# Editing a nanobody against a bacterial pleckstrin homology domain-containing protein

The starting design is a nanobody that, as modelled, meets a helix, a loop and neighbouring strands on its target, a bacterial pleckstrin homology domain-containing protein. All structures and binding effects here are computed, and none has been measured.

Target sequence: MAKLEQTLSGDFDSILRRIEDGILNGSLSASLEDSSDFHGETARCSVRVFERYSYIGKNRVSMNLTLFQNNETIKLTAITSGGSQAVFFKINTWGEEAFLDKLRELI

Starting nanobody: QVQLAESGGGLVQPGGSLRLSCSASGGSFILHEMGWYRQAPGKQRELVASIKAGPSGRTNYADSVKGRFTISRDNVEKRVYLEMNNLKPEDTAVYYCNAKRSSDQYWGQGTQVTVSS

In silico complex, binder last:
Amino acid sequence: MAKLEQTLSGDFDSILRRIEDGILNGSLSASLEDSSDFHGETARCSVRVFERYSYIGKNRVSMNLTLFQNNETIKLTAITSGGSQAVFFKINTWGEEAFLDKLRELI
Amino acid sequence: QVQLAESGGGLVQPGGSLRLSCSASGGSFILHEMGWYRQAPGKQRELVASIKAGPSGRTNYADSVKGRFTISRDNVEKRVYLEMNNLKPEDTAVYYCNAKRSSDQYWGQGTQVTVSS
Repeated sequence: MAKLEQTLSGDFDSILRRIEDGILNGSLSASLEDSSDFHGETARCSVRVFERYSYIGKNRVSMNLTLFQNNETIKLTAITSGGSQAVFFKINTWGEEAFLDKLRELI
Repeated sequence: QVQLAESGGGLVQPGGSLRLSCSASGGSFILHEMGWYRQAPGKQRELVASIKAGPSGRTNYADSVKGRFTISRDNVEKRVYLEMNNLKPEDTAVYYCNAKRSSDQYWGQGTQVTVSS
């Protein structure tokens, strides 16, 4: 597994849309597997589970994206997971890191 | 705002085939999970097939249609299809196109499919 965490500024909806568009238009194997949204009085949280195929790893890699805003502060957490042998070894992190590199381009 | 329009329904004999089409207009088609639902008289609307958002979204099918129906999407033309083969009288229903994103959900007006001798 690989992880990216970052504090962002700007418009929550614009950031989320840019991420969704970039991931789903950036790979022919991409999909949005599931999502949730929560709204409170001073906070909101959006969860997106993306997947795409890693040709080099010959597996699908998932990204769990969480975008959380409390007042003006936006926090992003992205965790990628994949590989058929992840239980025994962490030997195929290329697809997981590459997926995070794509996200880094969008934020 | 997504607007959906179905076409391709009709009358067909048992064992026959139909292809339903749904055109979408409005924002961000690729971000929506697309689906086909059906409703027979006196019954609740039920999921027939769905396809996750994106260019390579996973498909899901009701058990009653697995192996006979195929859902697909064209993200360029903003269409979703339902290829229906080996149709049976119990497939008779109004078929509805559906689009979902987050908590937003949109429906078409429906197209009638009738399977009868």

Numbering runs sequentially along each chain and follows no antibody scheme.

Of the nanobody's three binding loops, CDR1 lies by the target's Arg17 and Glu20. CDR2 follows the target from Leu28 to Glu33, and its Arg58 forms salt bridges with target Glu33 and Glu51. CDR3 reaches target Glu20, Asp37 and Arg48.

Each round tests one nanobody edit against the parent, the best design so far.

## 1. S28T

What happens when Ser28 in CDR1 gains a methyl group?

Prediction: Affinity is lower. Ser28 hydrogen-bonds to target Arg17, whereas the threonine variant cannot be placed reliably. Threonine keeps the hydroxyl, so the contacts offer no clear explanation.

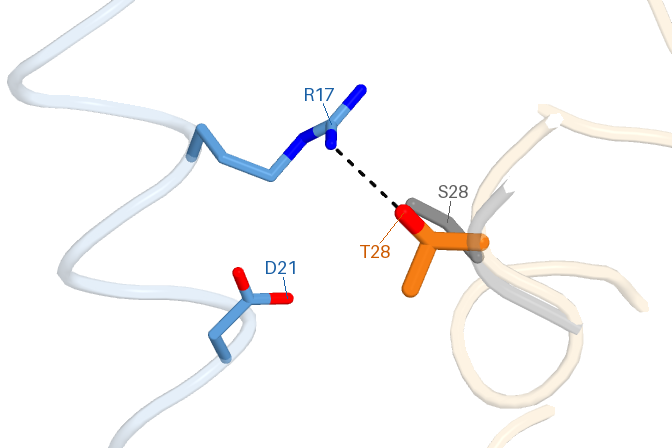
S28T beside target Arg17 and Asp21, with the old side chain gray, the new one orange and target residues blue. In every panel, a dashed line is a polar contact in that particular model; the discussion ignores those that don't recur across predictions.

## 2. K52I

How does isoleucine compare with Lys52 in CDR2?

Prediction: Affinity is far lower, and the binding position becomes uncertain. Lysine lies against target Glu33 and hydrogen-bonds to its backbone, a bond that isoleucine's hydrocarbon side chain cannot make.

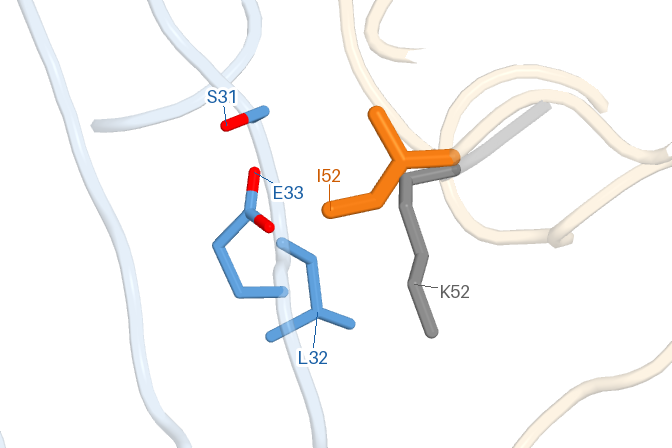
K52I laid onto the parent's pose, near target Ser31, Leu32 and Glu33.

## 3. P55F

What does phenylalanine do in place of Pro55 in CDR2?

Prediction: Affinity is higher, and P55F is carried forward. Proline rests against target Leu24, Leu28 and Ala30. Phenylalanine keeps the Leu28 contact and forms a backbone hydrogen bond with Ala30. A hydrophobic ring suits leucine, and replacing proline frees a backbone NH, so either could contribute. Nanobody Arg101 also comes near the like-charged target Arg17.

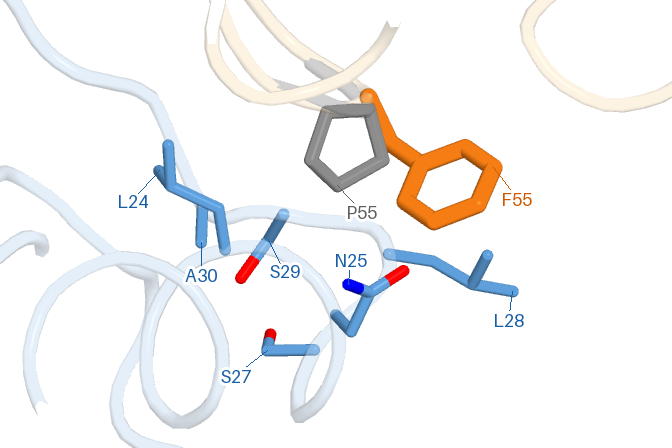
P55F with target Leu24, Leu28, Ala30 and their neighbours.

## 4. A53Y

What follows when Ala53 in CDR2 becomes tyrosine?

Prediction: The variant has much lower affinity and no dependable pose. Alanine pairs backbone to backbone with target Leu32, and such a close approach probably leaves little room for a ring.

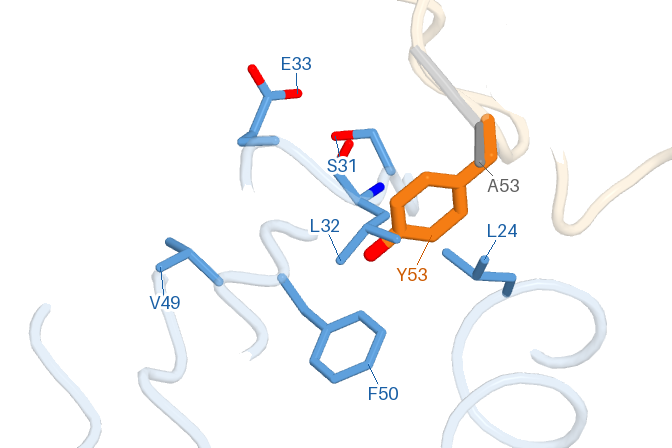
A53Y laid onto the parent's pose, among target Leu24, Leu32, Val49 and Phe50.

## 5. K52N

How does asparagine fare at CDR2 position 52?

Prediction: Affinity falls far below the parent's, with no settled placement. Asparagine can donate hydrogen bonds, but it is neutral and may be too short to reach the backbone of target Glu33 as lysine does.

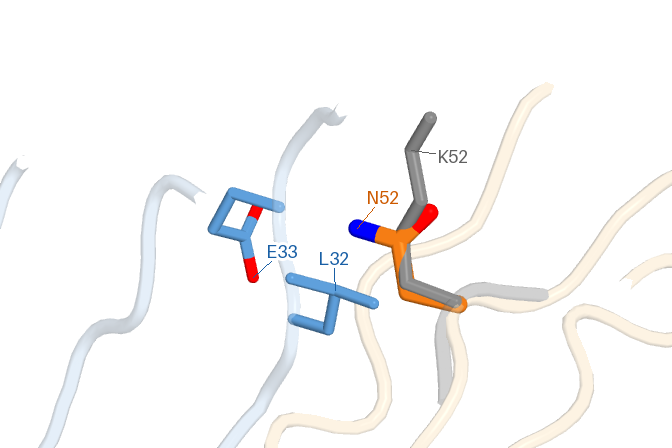
K52N laid onto the parent's pose, beside target Leu32 and Glu33.

## 6. R101Y

What is the effect of exchanging Arg101 in CDR3 for tyrosine?

Prediction: The exchange gives higher affinity, and R101Y joins P55F in the parent. Arginine forms a salt bridge with target Glu20 but sits near target Arg17. Tyrosine lies against Glu20 and hydrogen-bonds to both it and target Arg48. A neutral group that donates and accepts hydrogen bonds plausibly suits this patch of mixed charge.

Elsewhere, nanobody Ser102 gains a backbone hydrogen bond to target Ser35, nanobody Leu31 trades target Asp21 for Arg17, and nanobody Arg58 fits less closely against target Glu33.

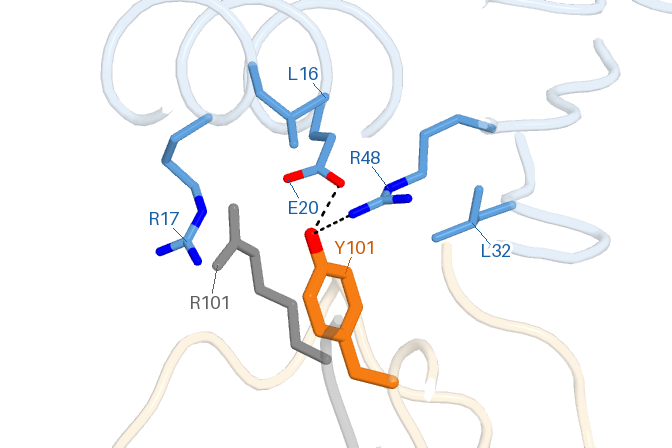
R101Y surrounded by target Leu16, Arg17, Glu20, Leu32 and Arg48.

## 7. G54K

What happens when Gly54 in CDR2 becomes lysine?

Prediction: Affinity is much lower, and the complex has no trustworthy arrangement. Glycine only grazes target Leu24, Ala30 and Ser31. A side chain may crowd them or prevent a backbone turn that glycine allows.

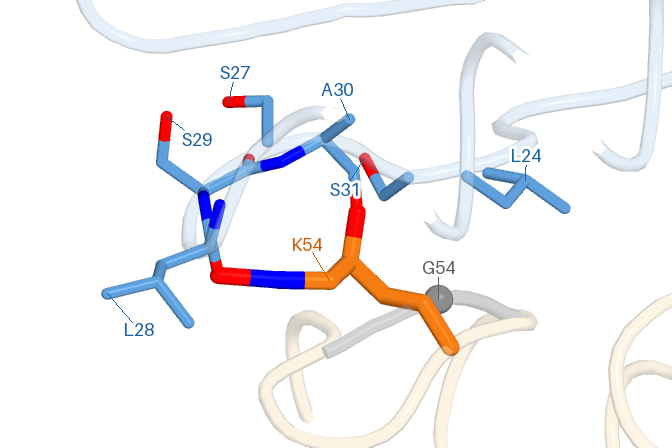
G54K near target Leu24, Ala30 and Ser31.

## 8. Y101Q

How does glutamine compare with Tyr101 in CDR3?

Prediction: Glutamine gives far lower affinity. It merely brushes target Arg17 and Glu20, and tyrosine's hydrogen bonds to target Glu20 and Arg48 disappear. Polarity without the ring's reach and shape seems insufficient.

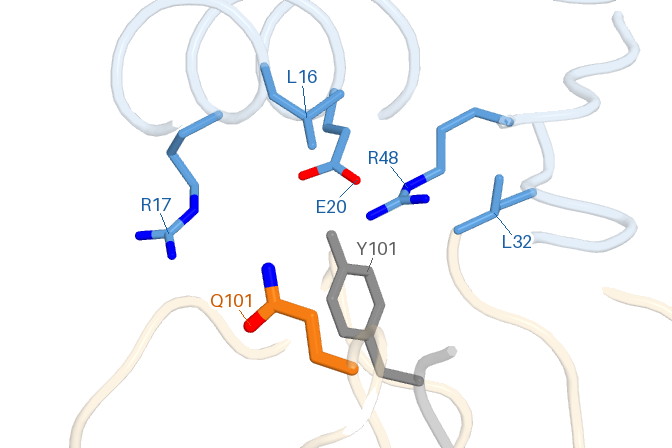
Y101Q with target Arg17, Glu20 and Arg48.

## 9. Y101I

And what about isoleucine at the same CDR3 position?

Prediction: Affinity is lower. Isoleucine has no hydroxyl for target Glu20 and Arg48, and makes only faint contact with target Arg17. Nanobody Ser102 loses its backbone bond to target Ser35, although nanobody Arg58 settles against target Glu33 again.

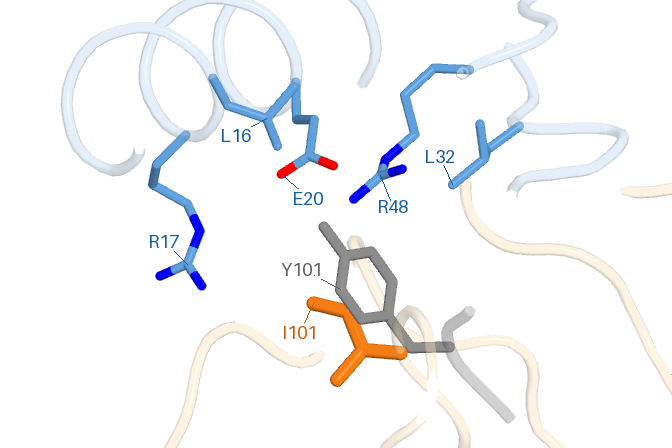
Y101I with target Arg17, Glu20 and Arg48.

## 10. S56G

What does removing the side chain of Ser56 in CDR2 do?

Prediction: With glycine, affinity is higher, so the parent now carries P55F/S56G/R101Y. Serine rests against target Ser29 and forms a backbone hydrogen bond with target Ala30. Glycine gives up the Ser29 contact, keeps the Ala30 bond and adds a backbone bond to target Leu28. Its flexibility probably lets the two loops fit together more closely.

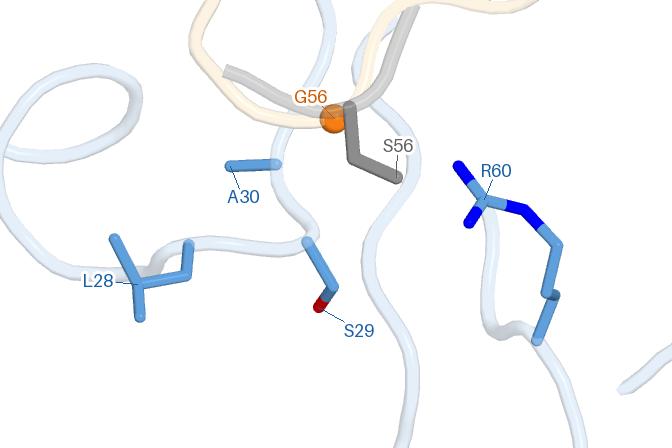
S56G beside target Leu28, Ser29 and Ala30.

## 11. L31T

How does threonine perform in place of Leu31 in CDR1?

Prediction: Affinity is about the same, and the parent stays. Both side chains lie against target Glu20, so this contact apparently does not depend on leucine's greater bulk.

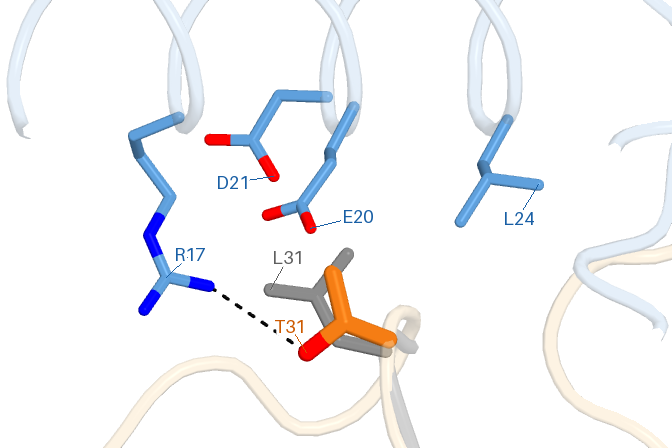
L31T near target Arg17, Glu20, Asp21 and Leu24.

## 12. S28N

What changes when Ser28 in CDR1 becomes asparagine?

Prediction: Affinity hardly moves, and the edit is not kept. In this parent, serine only skims target Asp21, while asparagine hydrogen-bonds to it. The new bond may simply replace one with water.

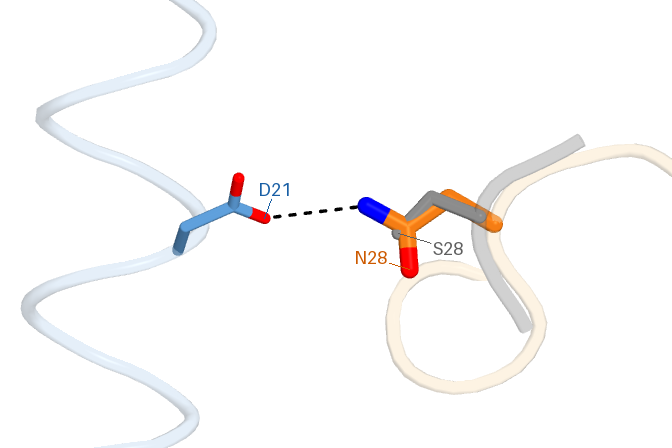
S28N beside target Asp21.

## 13. G54E

What is the result of putting glutamate at CDR2 position 54?

Prediction: The result is far lower affinity, with the pose in doubt. Glycine's light contacts with target Leu24, Ala30 and Ser31 have no reliable counterpart. Lysine fares similarly, which points to space or backbone shape more than charge.

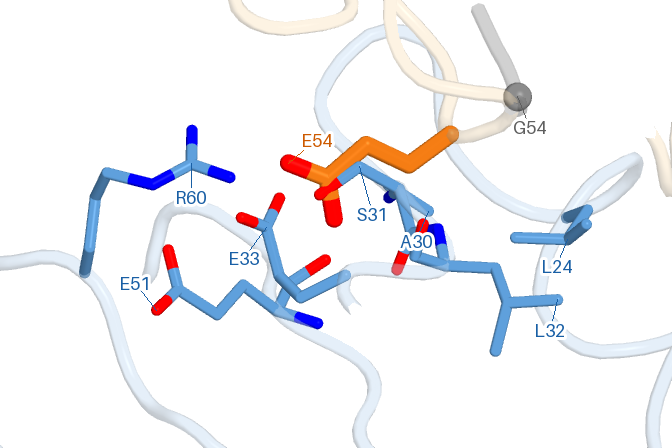
G54E laid onto the parent's pose, near target Leu24, Ala30, Ser31 and Glu33.

## 14. G54L

How does uncharged leucine fare in place of Gly54?

Prediction: Affinity is much lower, and no clear binding position emerges. Leucine might seem a natural partner for target Leu24, but basic, acidic and hydrophobic replacements all lose ground. The site probably needs glycine's small size or backbone freedom.

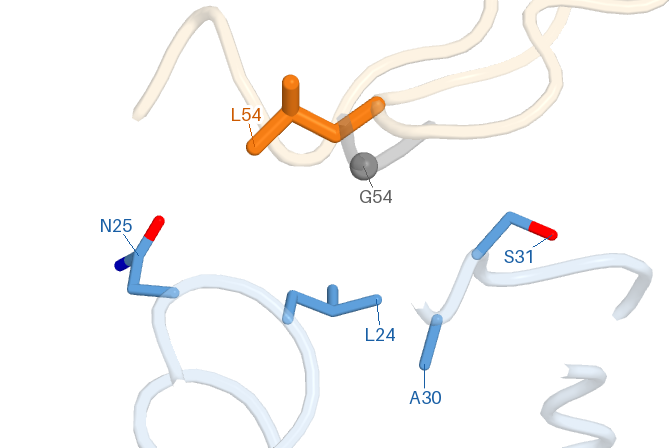
G54L near target Leu24, Asn25, Ala30 and Ser31.

## 15. A53T

What happens when Ala53 in CDR2 becomes threonine?

Prediction: This edit leaves affinity far lower and the placement unresolved. Taken with the tyrosine result, it suggests that even modest added bulk disturbs the backbone pairing with target Leu32.

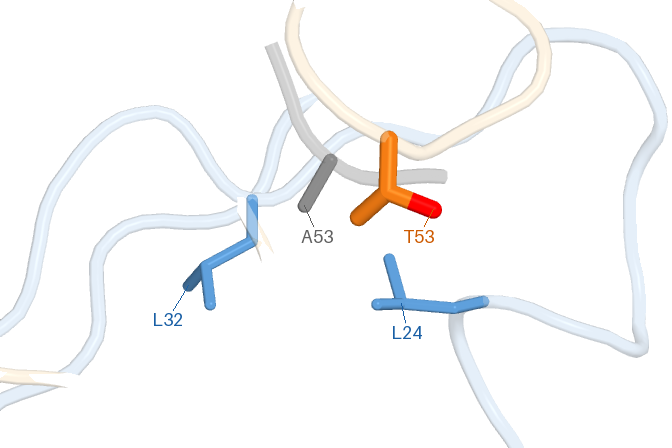
A53T laid onto the parent's pose, beside target Leu24 and Leu32.

## 16. S28K

What does lysine do in place of Ser28 in CDR1?

Prediction: Affinity is essentially unchanged, so serine remains. Lysine turns a glancing contact with target Asp21 into a salt bridge and lies against target Arg17. That neighbouring positive charge may offset the attraction.

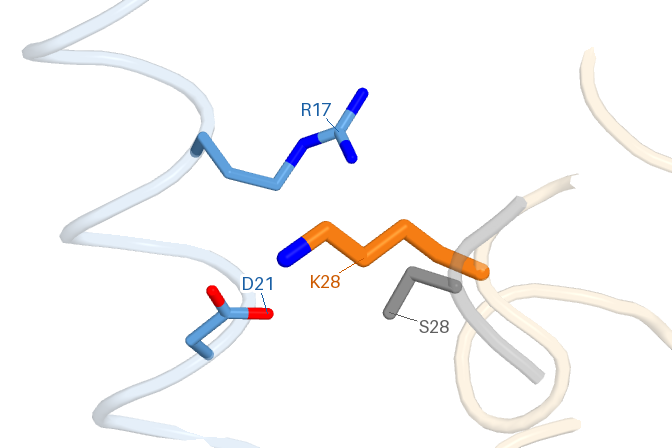
K28 and the serine it replaces in S28K, with target Arg17 and Asp21.

## 17. K52D

How does reversing the charge of Lys52 in CDR2 play out?

Prediction: Far lower affinity follows, without a credible pose. Aspartate cannot donate lysine's hydrogen bond to the backbone of target Glu33, and may repel that residue's side chain. All three replacements tested lack lysine's length and positive charge.

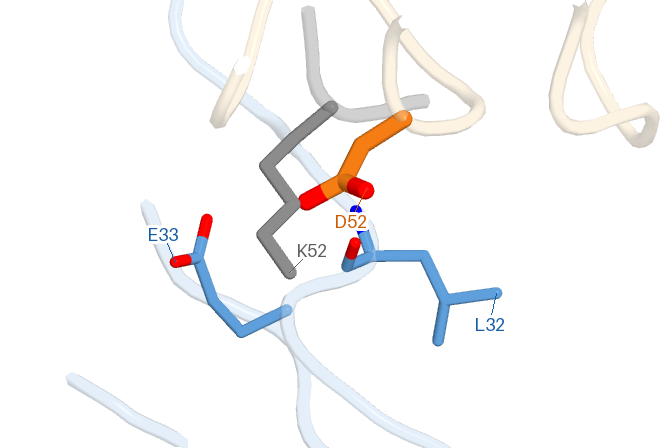
K52D beside target Leu32 and Glu33.

## 18. Y101E

What is the effect of replacing Tyr101 in CDR3 with glutamate?

Prediction: Affinity is much lower. Glutamate forms a salt bridge with target Arg17, but loses tyrosine's hydrogen bonds to target Glu20 and Arg48 and its close fit against Glu20 and Leu32. Nanobody Ser102 also loses backbone-mediated bonds to target Ser35 and Asp37. One ion pair apparently cannot replace this network.

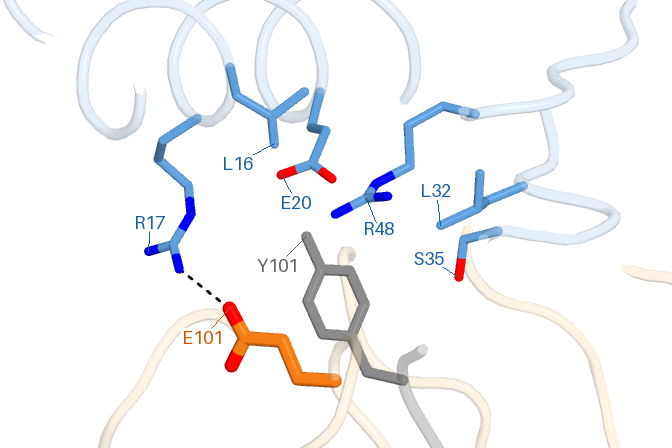
Y101E with target Arg17, Glu20, Leu32, Ser35 and Arg48.

## What this target wants from a binder

The best design is P55F/S56G/R101Y. Its predicted affinity is far higher than the starting design's, and its interface is modelled with confidence.

Final nanobody: QVQLAESGGGLVQPGGSLRLSCSASGGSFILHEMGWYRQAPGKQRELVASIKAGFGGRTNYADSVKGRFTISRDNVEKRVYLEMNNLKPEDTAVYYCNAKYSSDQYWGQGTQVTVSS

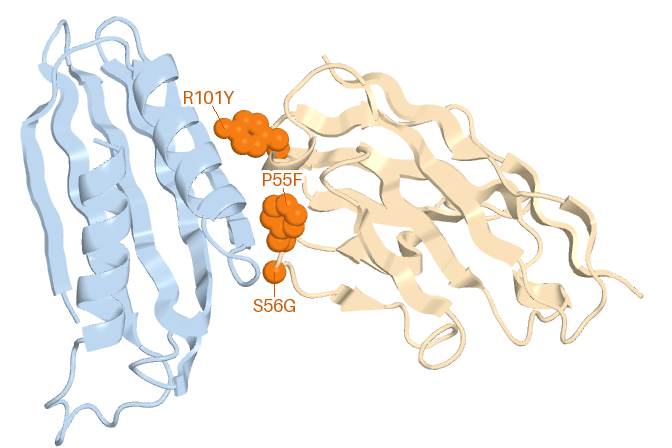
The final complex, with the target pale blue, the nanobody pale orange and the side chains that differ from the start as orange spheres.

The predictions favor a CDR2 that closely follows the target's backbone: long, positive Lys52 at target Glu33, small Ala53 at target Leu32, and Gly54 with no side chain. They favor hydrophobic Phe55 against target Leu28 and flexible Gly56 bonding to the backbone of target Leu28 and Ala30.

In CDR3 they favor tyrosine at 101, whose ring and hydroxyl engage target Glu20, Leu32 and Arg48. Nanobody Arg58 and Ser102 supply further polar contacts, and nanobody Ile30 rests on target Leu24, but these positions are untested.

CDR1 appears more tolerant, accepting threonine at 31 and asparagine or lysine at 28 without predicted gain, though threonine at 28 fares worse in the starting design. The predictions argue against shortening Lys52 or removing its charge, enlarging Ala53 or Gly54, and trading Tyr101 for a charged or smaller side chain.